A tryptophan on a loop of the peroxiredoxin from Aquitalea lies at the centre of the site addressed by this 117-residue nanobody. All structures and binding effects described here are computed, and none has been measured.

Target sequence: MFIRPPAKLLALAALLLLTALPARSASLEVGQPVPPFVLHALDGQTISSAQLQGQVVVLNLWATWCSYCREEMPALQNYYLRHQQQGLQVFAVSMDEASEDQNVRAIMQQFAYTGAVGRDSKLAGFGRIWRLPMTFVIDRQGILRRDGSVGSPTVDEKVLEAEVTPWLQAK

Starting nanobody: QVQLQESGGGLVEAGGSLRLSCLGSGLYSSINGVGWFRQAPGKEREFVASINLDSGYTNYADSVKGRFTISRDNAKNTVYLQMSSLKPEDTAVYYCAGSQPYGSDVWGQGTQVTVSS

The two are predicted to dock like this:
């Protein structure tokens, strides 16, 4: 097709793109796109939410001083090892101060999933981190499927199979 | 099985101080964190401050940092919110919430704080 589209068709396309941008939410809601975020991994890599499109993402917010966080991390490891080849990404985001960075690194060496540093990451759209742990589940289209800021804070393998696995099986 | 009750609200002039208490009863050991939240008329509930009961780590909303202090007395099953340099914008119902690692959050009934200009 070698005919240029009329200017009115280009204006409609531009308008549709503008209406999509205001759909970004300032707060979290299950069933809606998550706000854009950026993770700073312990290895120095920067990972944007845009780069994670097409994958199911589990964000686990934790800290070295949080005993219940530490207790659940092996369950997350076992789940990750079973499902990692199914388009699953798991990030353990430390809410620790910089003085704890060596302890964070040492703990994360026990696990196959990726450690990230909360203070260097851009997670403002995930609301106020008032308690730990928090586990968020984001599907392949960037839609929030578990809001870790409400309900029971901890996860185990049963919860992960119930709340993450359906999204791994979805196209 | 755990219950939280706020107290210490009231009327105070701008620039004044007030201390809120969040008293826990029942199975207080089931919670590992306490947060203070507030809701002004016509606004959504917002975070104020929180404390982890095991470690003592605290967190504050930017709007109250430097003016409010959260603290705990685990022997008394009580968390405090010391509010100073109060402003009319701090007027709200203040709620405490308890995080249960293996259960749903628990909420108090709220206490009214009114800051007159």
């Amino acid at each position: 097709m070698f005919i240029r589209p009329p200017a009115k068709l280009l204006a409609l396309a531009a308008l549709l793109l503008l209406t999509a941008l205001p759909a970004r939410s300032a707060s979290l809601e299950v069933g809606q796109p998550v706000p854009p975020f950026v993770l700073h991994a312990l290895d120095g890599q920067t990972i944007s939410s845009a780069q994670l499109q097409g994958q199911v993402v589990v964000l686990n917010l934790w800290a070295t001083w949080c005993s219940y966080c530490r207790e659940e991390m092996p369950a997350l490891q076992n789940y990750y090892l079973r499902h990692q080849q199914q388009g699953l990404q798991v990030f353990a985001v430390s809410m620790d101060e910089a003085s704890e960075d060596q302890n964070v690194r040492a703990i994360m060496q026990q696990f196959a999933y990726t450690g990230a540093v909360g203070r260097d990451s851009k997670l403002a759209g995930f609301g106020r981190i008032w308690r730990l742990p928090m586990t968020f589940v984001i599907d392949r289209q960037g839609i929030l499927r578990r809001d870790g800021s409400v309900g029971s804070p901890t996860v185990d393998e049963k919860v992960l199979e119930a709340e993450v696995t359906p999204w791994l099986q979805a196209k | 099985q755990v219950q939280l009750q706020e107290s210490g609200g009231g009327l105070v002039e701008a620039g004044g101080s007030l201390r809120l208490s969040c008293l826990g009863s029942g199975l207080y050991s089931s919670i590992n964190g306490v947060g203070w939240f507030r809701q002004a008329p016509g606004k959504e509930r917002e975070f104020v401050a929180s404390i982890n009961l095991d470690s003592g780590y605290t967190n504050y909303a930017d709007s109250v940092k430097g003016r409010f202090t959260i603290s705990r007395d685990n022997a008394k099953n009580t968390v405090y919110l010391q509010m100073s340099s109060l402003k009319p914008e701090d007027t709200a119902v203040y709620y405490c919430a308890g995080s249960q690692p293996y259960g749903s959050d628990v909420w108090g009934q709220g206490t009214q704080v009114t800051v007159s200009s």

Residues are numbered sequentially along each chain, without an antibody scheme. The central tryptophan, target Trp130, initially rests against binder Phe37, Phe47, Ser50 and Ser99, while its neighbour Arg131 forms a salt bridge with binder Asp105. Among the nanobody's binding loops, CDR2 covers target Trp65, and CDR3 reaches Tyr68 and Glu71 on a target helix.

## Mutant 1: G33F, Q100R, P101R and G103A

Binder Gly33 in CDR1 only grazes target Trp130, and Gln100 and Gly103 in CDR3 skim the loop around target Pro153. Binder Pro101 lies against target Tyr68 and hydrogen-bonds through its backbone to Ser152 and Thr154.

With all four substitutions, predicted affinity rises, and they are carried forward. The new Phe33 nestles among target Trp65, Trp130, Arg131 and Leu132. Binder Arg101 keeps the contact with target Tyr68, which binder Tyr102 loses, and adds a salt bridge to target Glu71. Added packing and charge pairing are both plausible causes, but this mutant cannot separate them.

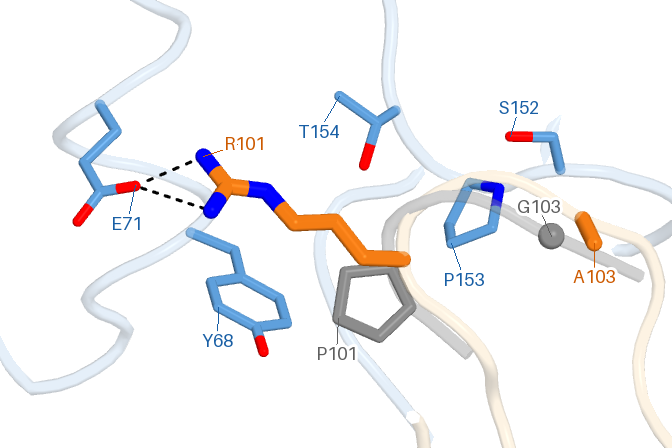
P101R and G103A near target Tyr68, Glu71 and Thr154, with old side chains gray, new ones orange and target residues blue. Throughout, dashed lines are the polar contacts of just the one model drawn; the text counts only contacts that most of the models share.

## Mutant 2: R100W

Tryptophan replaces binder Arg100, which has only a glancing contact with target Pro153. The mutant ranks worse than the best design so far, so arginine stays. The large ring finds no additional packing. Elsewhere, binder Asn32 gains a hydrogen bond to the backbone of target Leu132, but binder Tyr102 loses its packing against target Thr154, suggesting an indirect cost in CDR3.

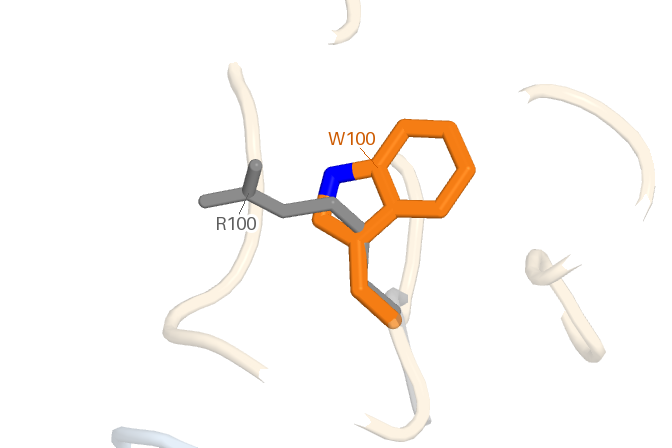
The R100W substitution, with no target residue near enough to be drawn.

## Mutant 3: F33A

This substitution removes the binder ring that contacts target Trp65, Trp130, Arg131 and Leu132. It is predicted to be neutral, and the design keeps Phe33. Alanine merely brushes target Trp130 and Arg131, so the contacts do not explain the unchanged ranking. A side chain can evidently look well packed and still contribute little.

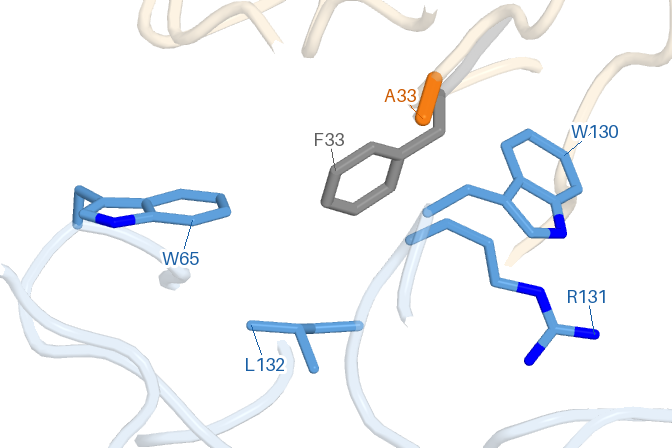
F33A beside target Trp65, Trp130, Arg131 and Leu132.

## Mutant 4: V34F and D105F

Binder Val34 in CDR1 lies at the edge of target Trp130, while Asp105 in CDR3 rests on that ring and pairs with target Arg131. With phenylalanine at both positions, predicted affinity falls sharply, and the pair is discarded. No reliable complex emerges. Loss of the salt bridge or crowding by either ring could be responsible.

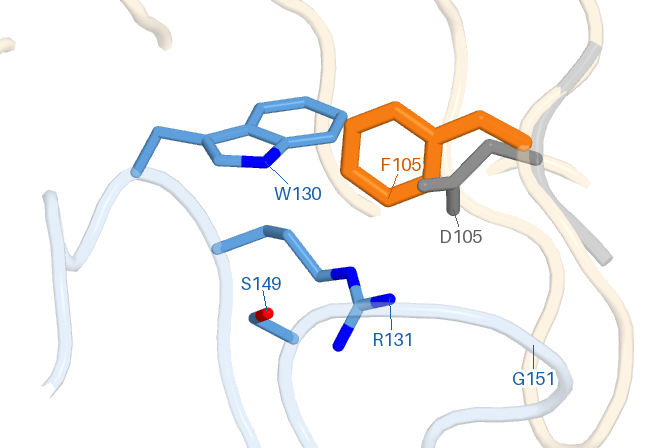
D105F superimposed on the earlier pose, near target Trp130, Arg131 and Gly151.

## Mutant 5: S99R

Binder Ser99, a small CDR3 residue tucked against target Trp130 and Arg131, becomes arginine. The change is predicted to be strongly deleterious and is dropped. The binder can no longer be placed with confidence. A long, positive side chain probably lacks room here and may also repel target Arg131.

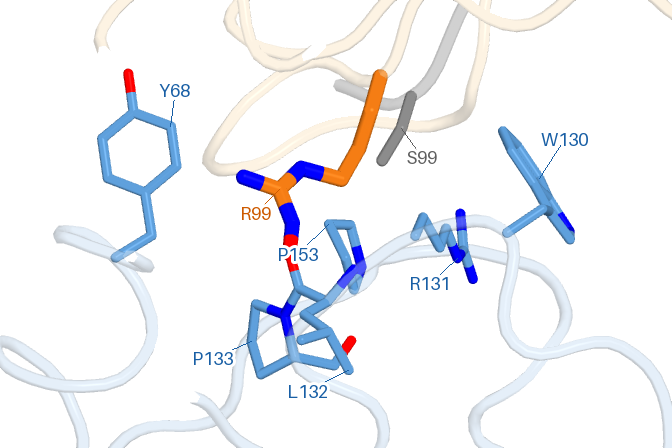
S99R overlaid on the earlier pose, among target Tyr68, Trp130, Arg131 and Leu132.

## Mutant 6: N52H

In CDR2, histidine takes the place of Asn52, which leans on target Trp65. The modelled interface improves, and His52 joins the best design so far. Its partner is still target Trp65, so the gain may reflect a better fit of the aromatic imidazole against the indole ring than the amide achieves.

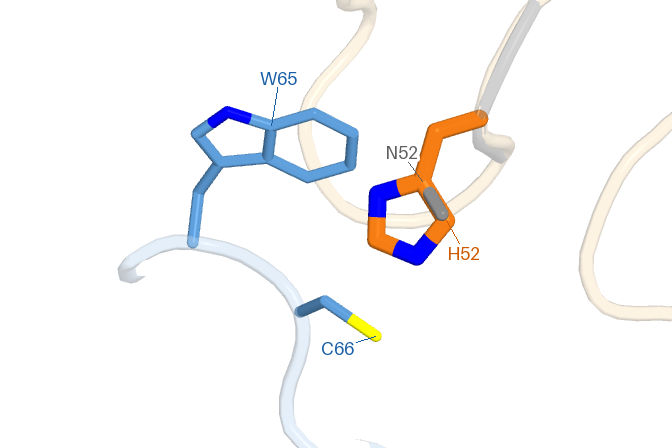
N52H near target Trp65 and Cys66, with the old binder laid onto the new pose.

## Mutant 7: F33L, S50Y, N59D and Y102I

Binder Phe33 contacts target Trp65 and Trp130, and binder Tyr102 rests on target Thr154. In CDR2, Ser50 hydrogen-bonds to the target backbone at Trp130, and Asn59 bonds to target Arg128 and the Ile129 backbone.

The combination ranks far worse and is set aside, having produced no dependable binding geometry. Tyrosine may be too large to preserve the serine's backbone bond, although any of the substitutions could contribute.

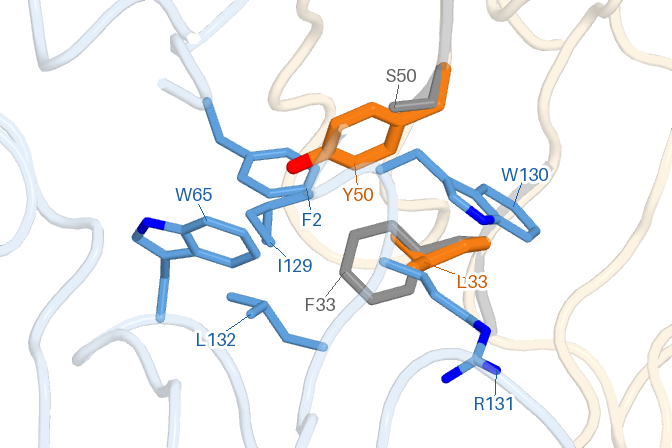
F33L and S50Y placed on the earlier pose, near target Trp65, Ile129, Trp130 and Arg131.

## Mutant 8: S104V

Binder Ser104 in CDR3, which sits against target Gly151, becomes valine. Predicted affinity falls, and serine is retained. Valine touches the same glycine, so the contacts offer no explanation. Its branched side chain may suit the shape of the CDR3 backbone less well.

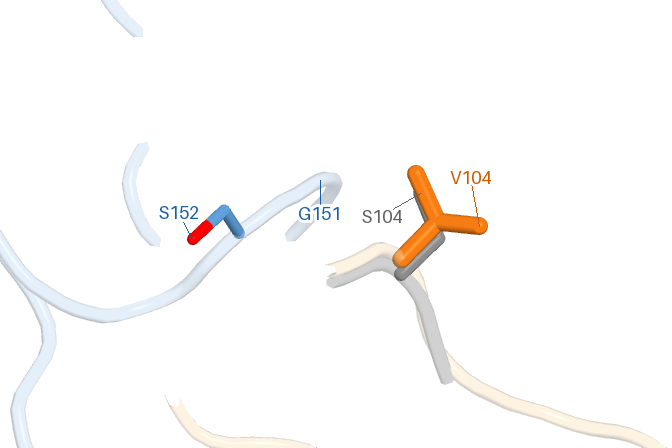
S104V beside target Gly151 and Ser152.

## Mutant 9: F33A, R100Q, R101P and S104P

Binder Arg100, near target Pro153, and Arg101, paired with target Glu71, revert to their starting identities. Binder Phe33 gives up the ring that meets target Trp65 and Trp130, and proline replaces Ser104 beside target Gly151.

The modelled interface deteriorates greatly, and none of these substitutions is kept. Pro101 still meets target Tyr68 but cannot form the salt bridge, while Ala33 and Pro104 hardly reach the target. New contacts from binder His52 and Ser55 do not compensate. Since F33A alone was neutral earlier, the CDR3 substitutions are the likelier cause.

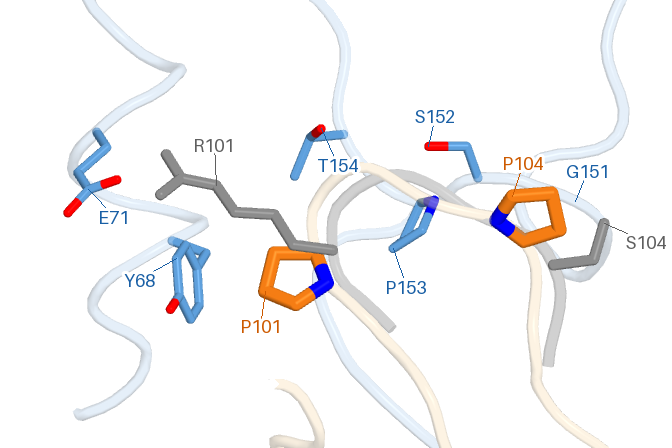
R101P and S104P near target Tyr68, Glu71, Gly151 and Thr154.

## Mutant 10: Y57L and R100W

Binder Tyr57 in CDR2 lies against target Trp65, and binder Arg100 grazes target Pro153. Replacing them with leucine and tryptophan is predicted to be highly deleterious, so both stay unchanged. The binder's placement becomes uncertain. R100W alone carried a smaller penalty earlier, which suggests that losing the aromatic contact with target Trp65 adds to the damage.

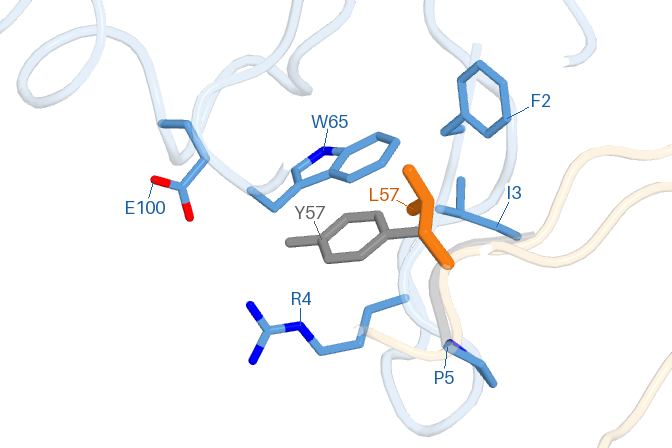
Y57L superimposed on the earlier pose, near target Phe2, Arg4, Pro5 and Trp65.

## Mutant 11: S55N

Asparagine replaces Ser55, a CDR2 residue at the fringe of target Trp65. This mutant ranks far worse and is not adopted. Asn55 remains just as peripheral, but binder Lys65 now approaches target Arg128. Repulsion between those positive charges may contribute, though the local contacts do not account for so large a loss.

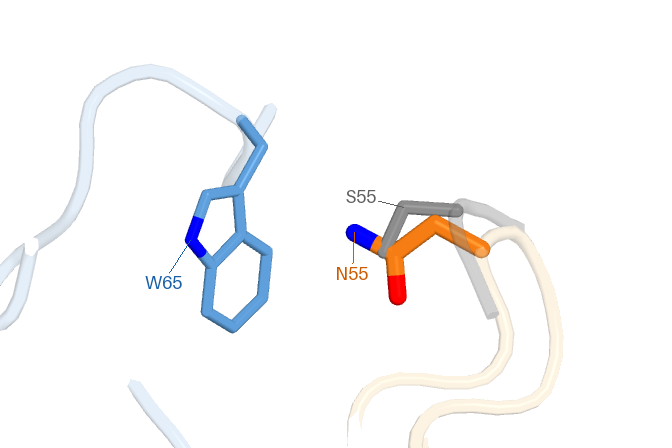
S55N next to target Trp65.

## Mutant 12: F33M, V34M, T58I and A103H

Binder Phe33 sits among target Trp65, Trp130, Arg131 and Leu132. Binder Val34 and Ala103 lightly touch target Trp130 and the Gly151 loop, respectively, while Thr58 in CDR2 has no lasting partner.

Predicted affinity falls, leaving the best design so far in place. Met33 retains target Trp65 and Arg131 only. Binder Ser50 and Asp105 lose their packing against target Trp130, and binder Asn59 loses its bond to target Ile129. Loosening around Trp130 may outweigh a backbone bond gained between binder Arg101 and target Thr154, but no single substitution can be blamed.

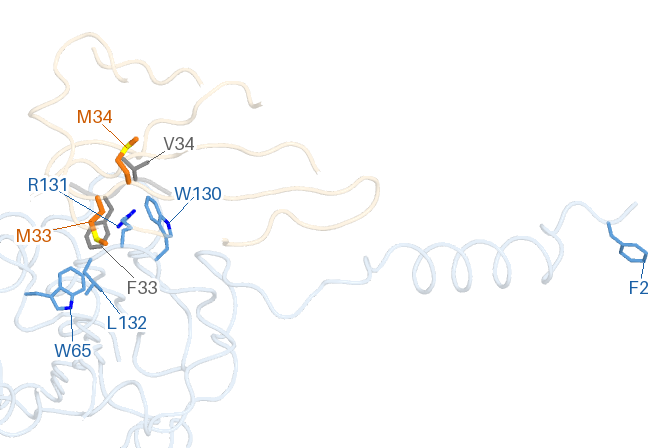
F33M and V34M near target Trp65, Trp130, Arg131 and Leu132.

## Mutant 13: R101L

Leucine replaces binder Arg101, which lies along target Tyr68, pairs with Glu71 and makes backbone hydrogen bonds to Ser152 and Thr154. Predicted affinity falls steeply, and arginine is kept. No trustworthy complex is obtained. Leucine offers a nonpolar surface but no charge, so the result supports an important role for the salt bridge, as the proline reversion also suggests.

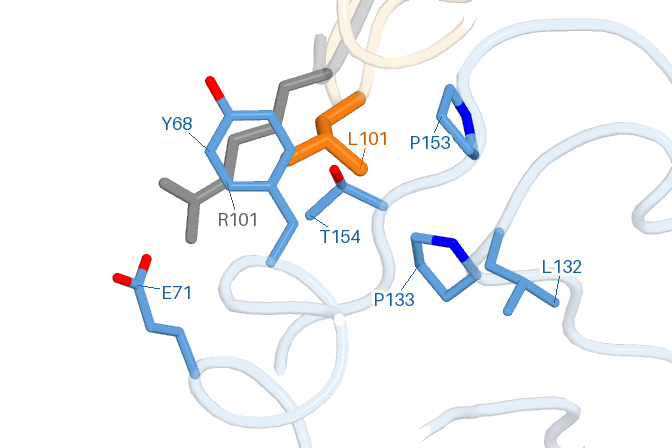
R101L overlaid on the earlier pose, near target Tyr68, Glu71 and Thr154.

## Mutant 14: S55N and D105E

Binder Ser55, on the margin of target Trp65, again becomes asparagine. Binder Asp105, which contacts target Trp130 and pairs with Arg131, is lengthened to glutamate.

The modelled interface improves, and both substitutions are carried forward. The binder shifts on the target. Glu105 preserves the aspartate's contacts and adds a hydrogen bond to the backbone of target Gly151, while binder Ser99 gains one to target Arg131. Asn55 stays peripheral. Because S55N alone ranks far worse in the same background, the credit goes to D105E, whose extra methylene probably supplies useful reach.

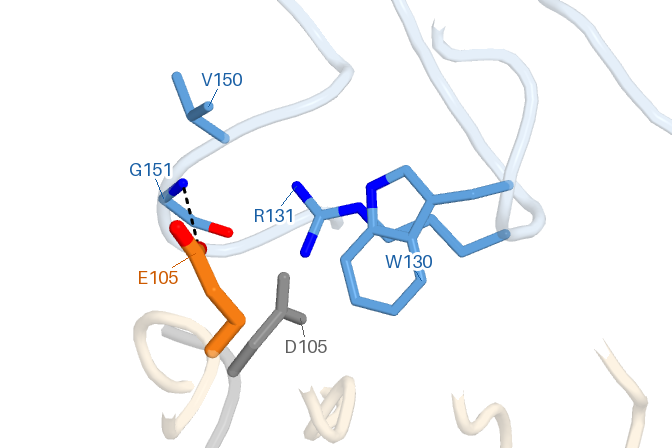
D105E beside target Trp130, Arg131, Val150 and Gly151.

## Mutant 15: F33G, G35F, N55R and R101Y

Binder Phe33 meets target Trp65 and Trp130, and binder Arg101 pairs with target Glu71. Binder Gly35 and Asn55 only skim target Trp130 and Trp65, respectively.

Together the substitutions are predicted to be severely deleterious, and they are rejected. The model settles on no convincing arrangement. Losing the charge at position 101 is a plausible cause, as is crowding of target Trp130 by the new Phe35, but their effects cannot be separated.

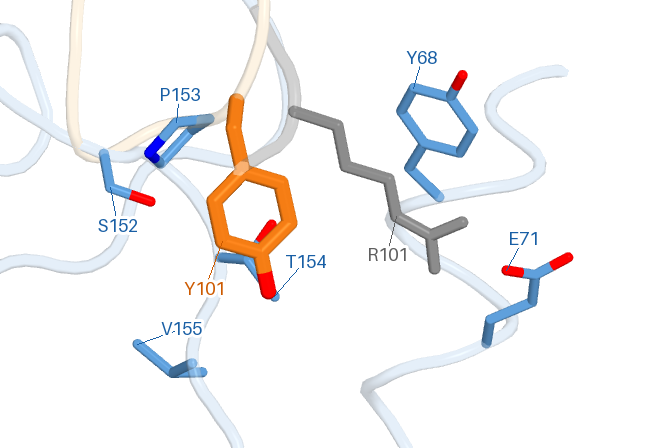
R101Y placed on the earlier pose, near target Tyr68, Glu71, Pro153 and Thr154.

## What the target asks of a binder

The best design overall is mutant 14, which carries G33F, N52H, S55N, Q100R, P101R, G103A and D105E. It ranks far better than the starting nanobody, and its interface is predicted with confidence.

Final sequence: QVQLQESGGGLVEAGGSLRLSCLGSGLYSSINFVGWFRQAPGKEREFVASIHLDNGYTNYADSVKGRFTISRDNAKNTVYLQMSSLKPEDTAVYYCAGSRRYASEVWGQGTQVTVSS

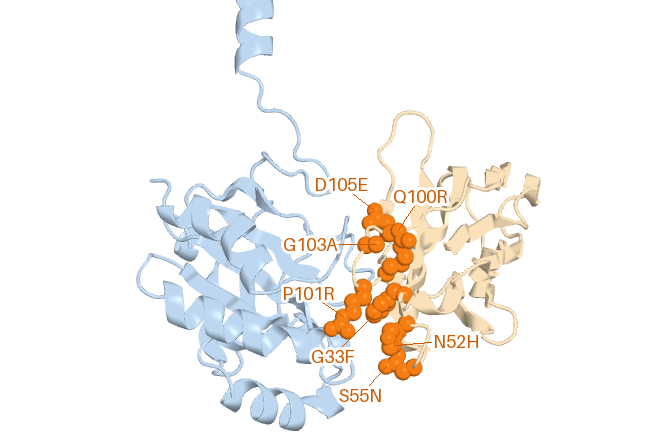
The final complex, with the target pale blue, the binder pale orange and side chains that differ from the start as orange spheres.

The predictions favor a binder that surrounds target Trp130 without crowding it. Framework Phe37 and Phe47 supply aromatic packing, while small residues at binder positions 50 and 99 fit close to the ring, and Ser50 and Asn59 hydrogen-bond to the adjoining target backbone. Against target Trp65, the favored binder residues are the aromatic His52 and Tyr57. Binder Phe33 touches both tryptophans, although alanine ranks about as well there.

The predictions also favor complementary charges with enough reach: arginine at binder position 101 for target Glu71, and glutamate at 105 for target Arg131. Every mutant that removes either charge ranks far worse. Other choices to avoid on this modelled evidence are arginine at binder position 99, tryptophan at 100, valine at 104, and asparagine at 55 without Glu105.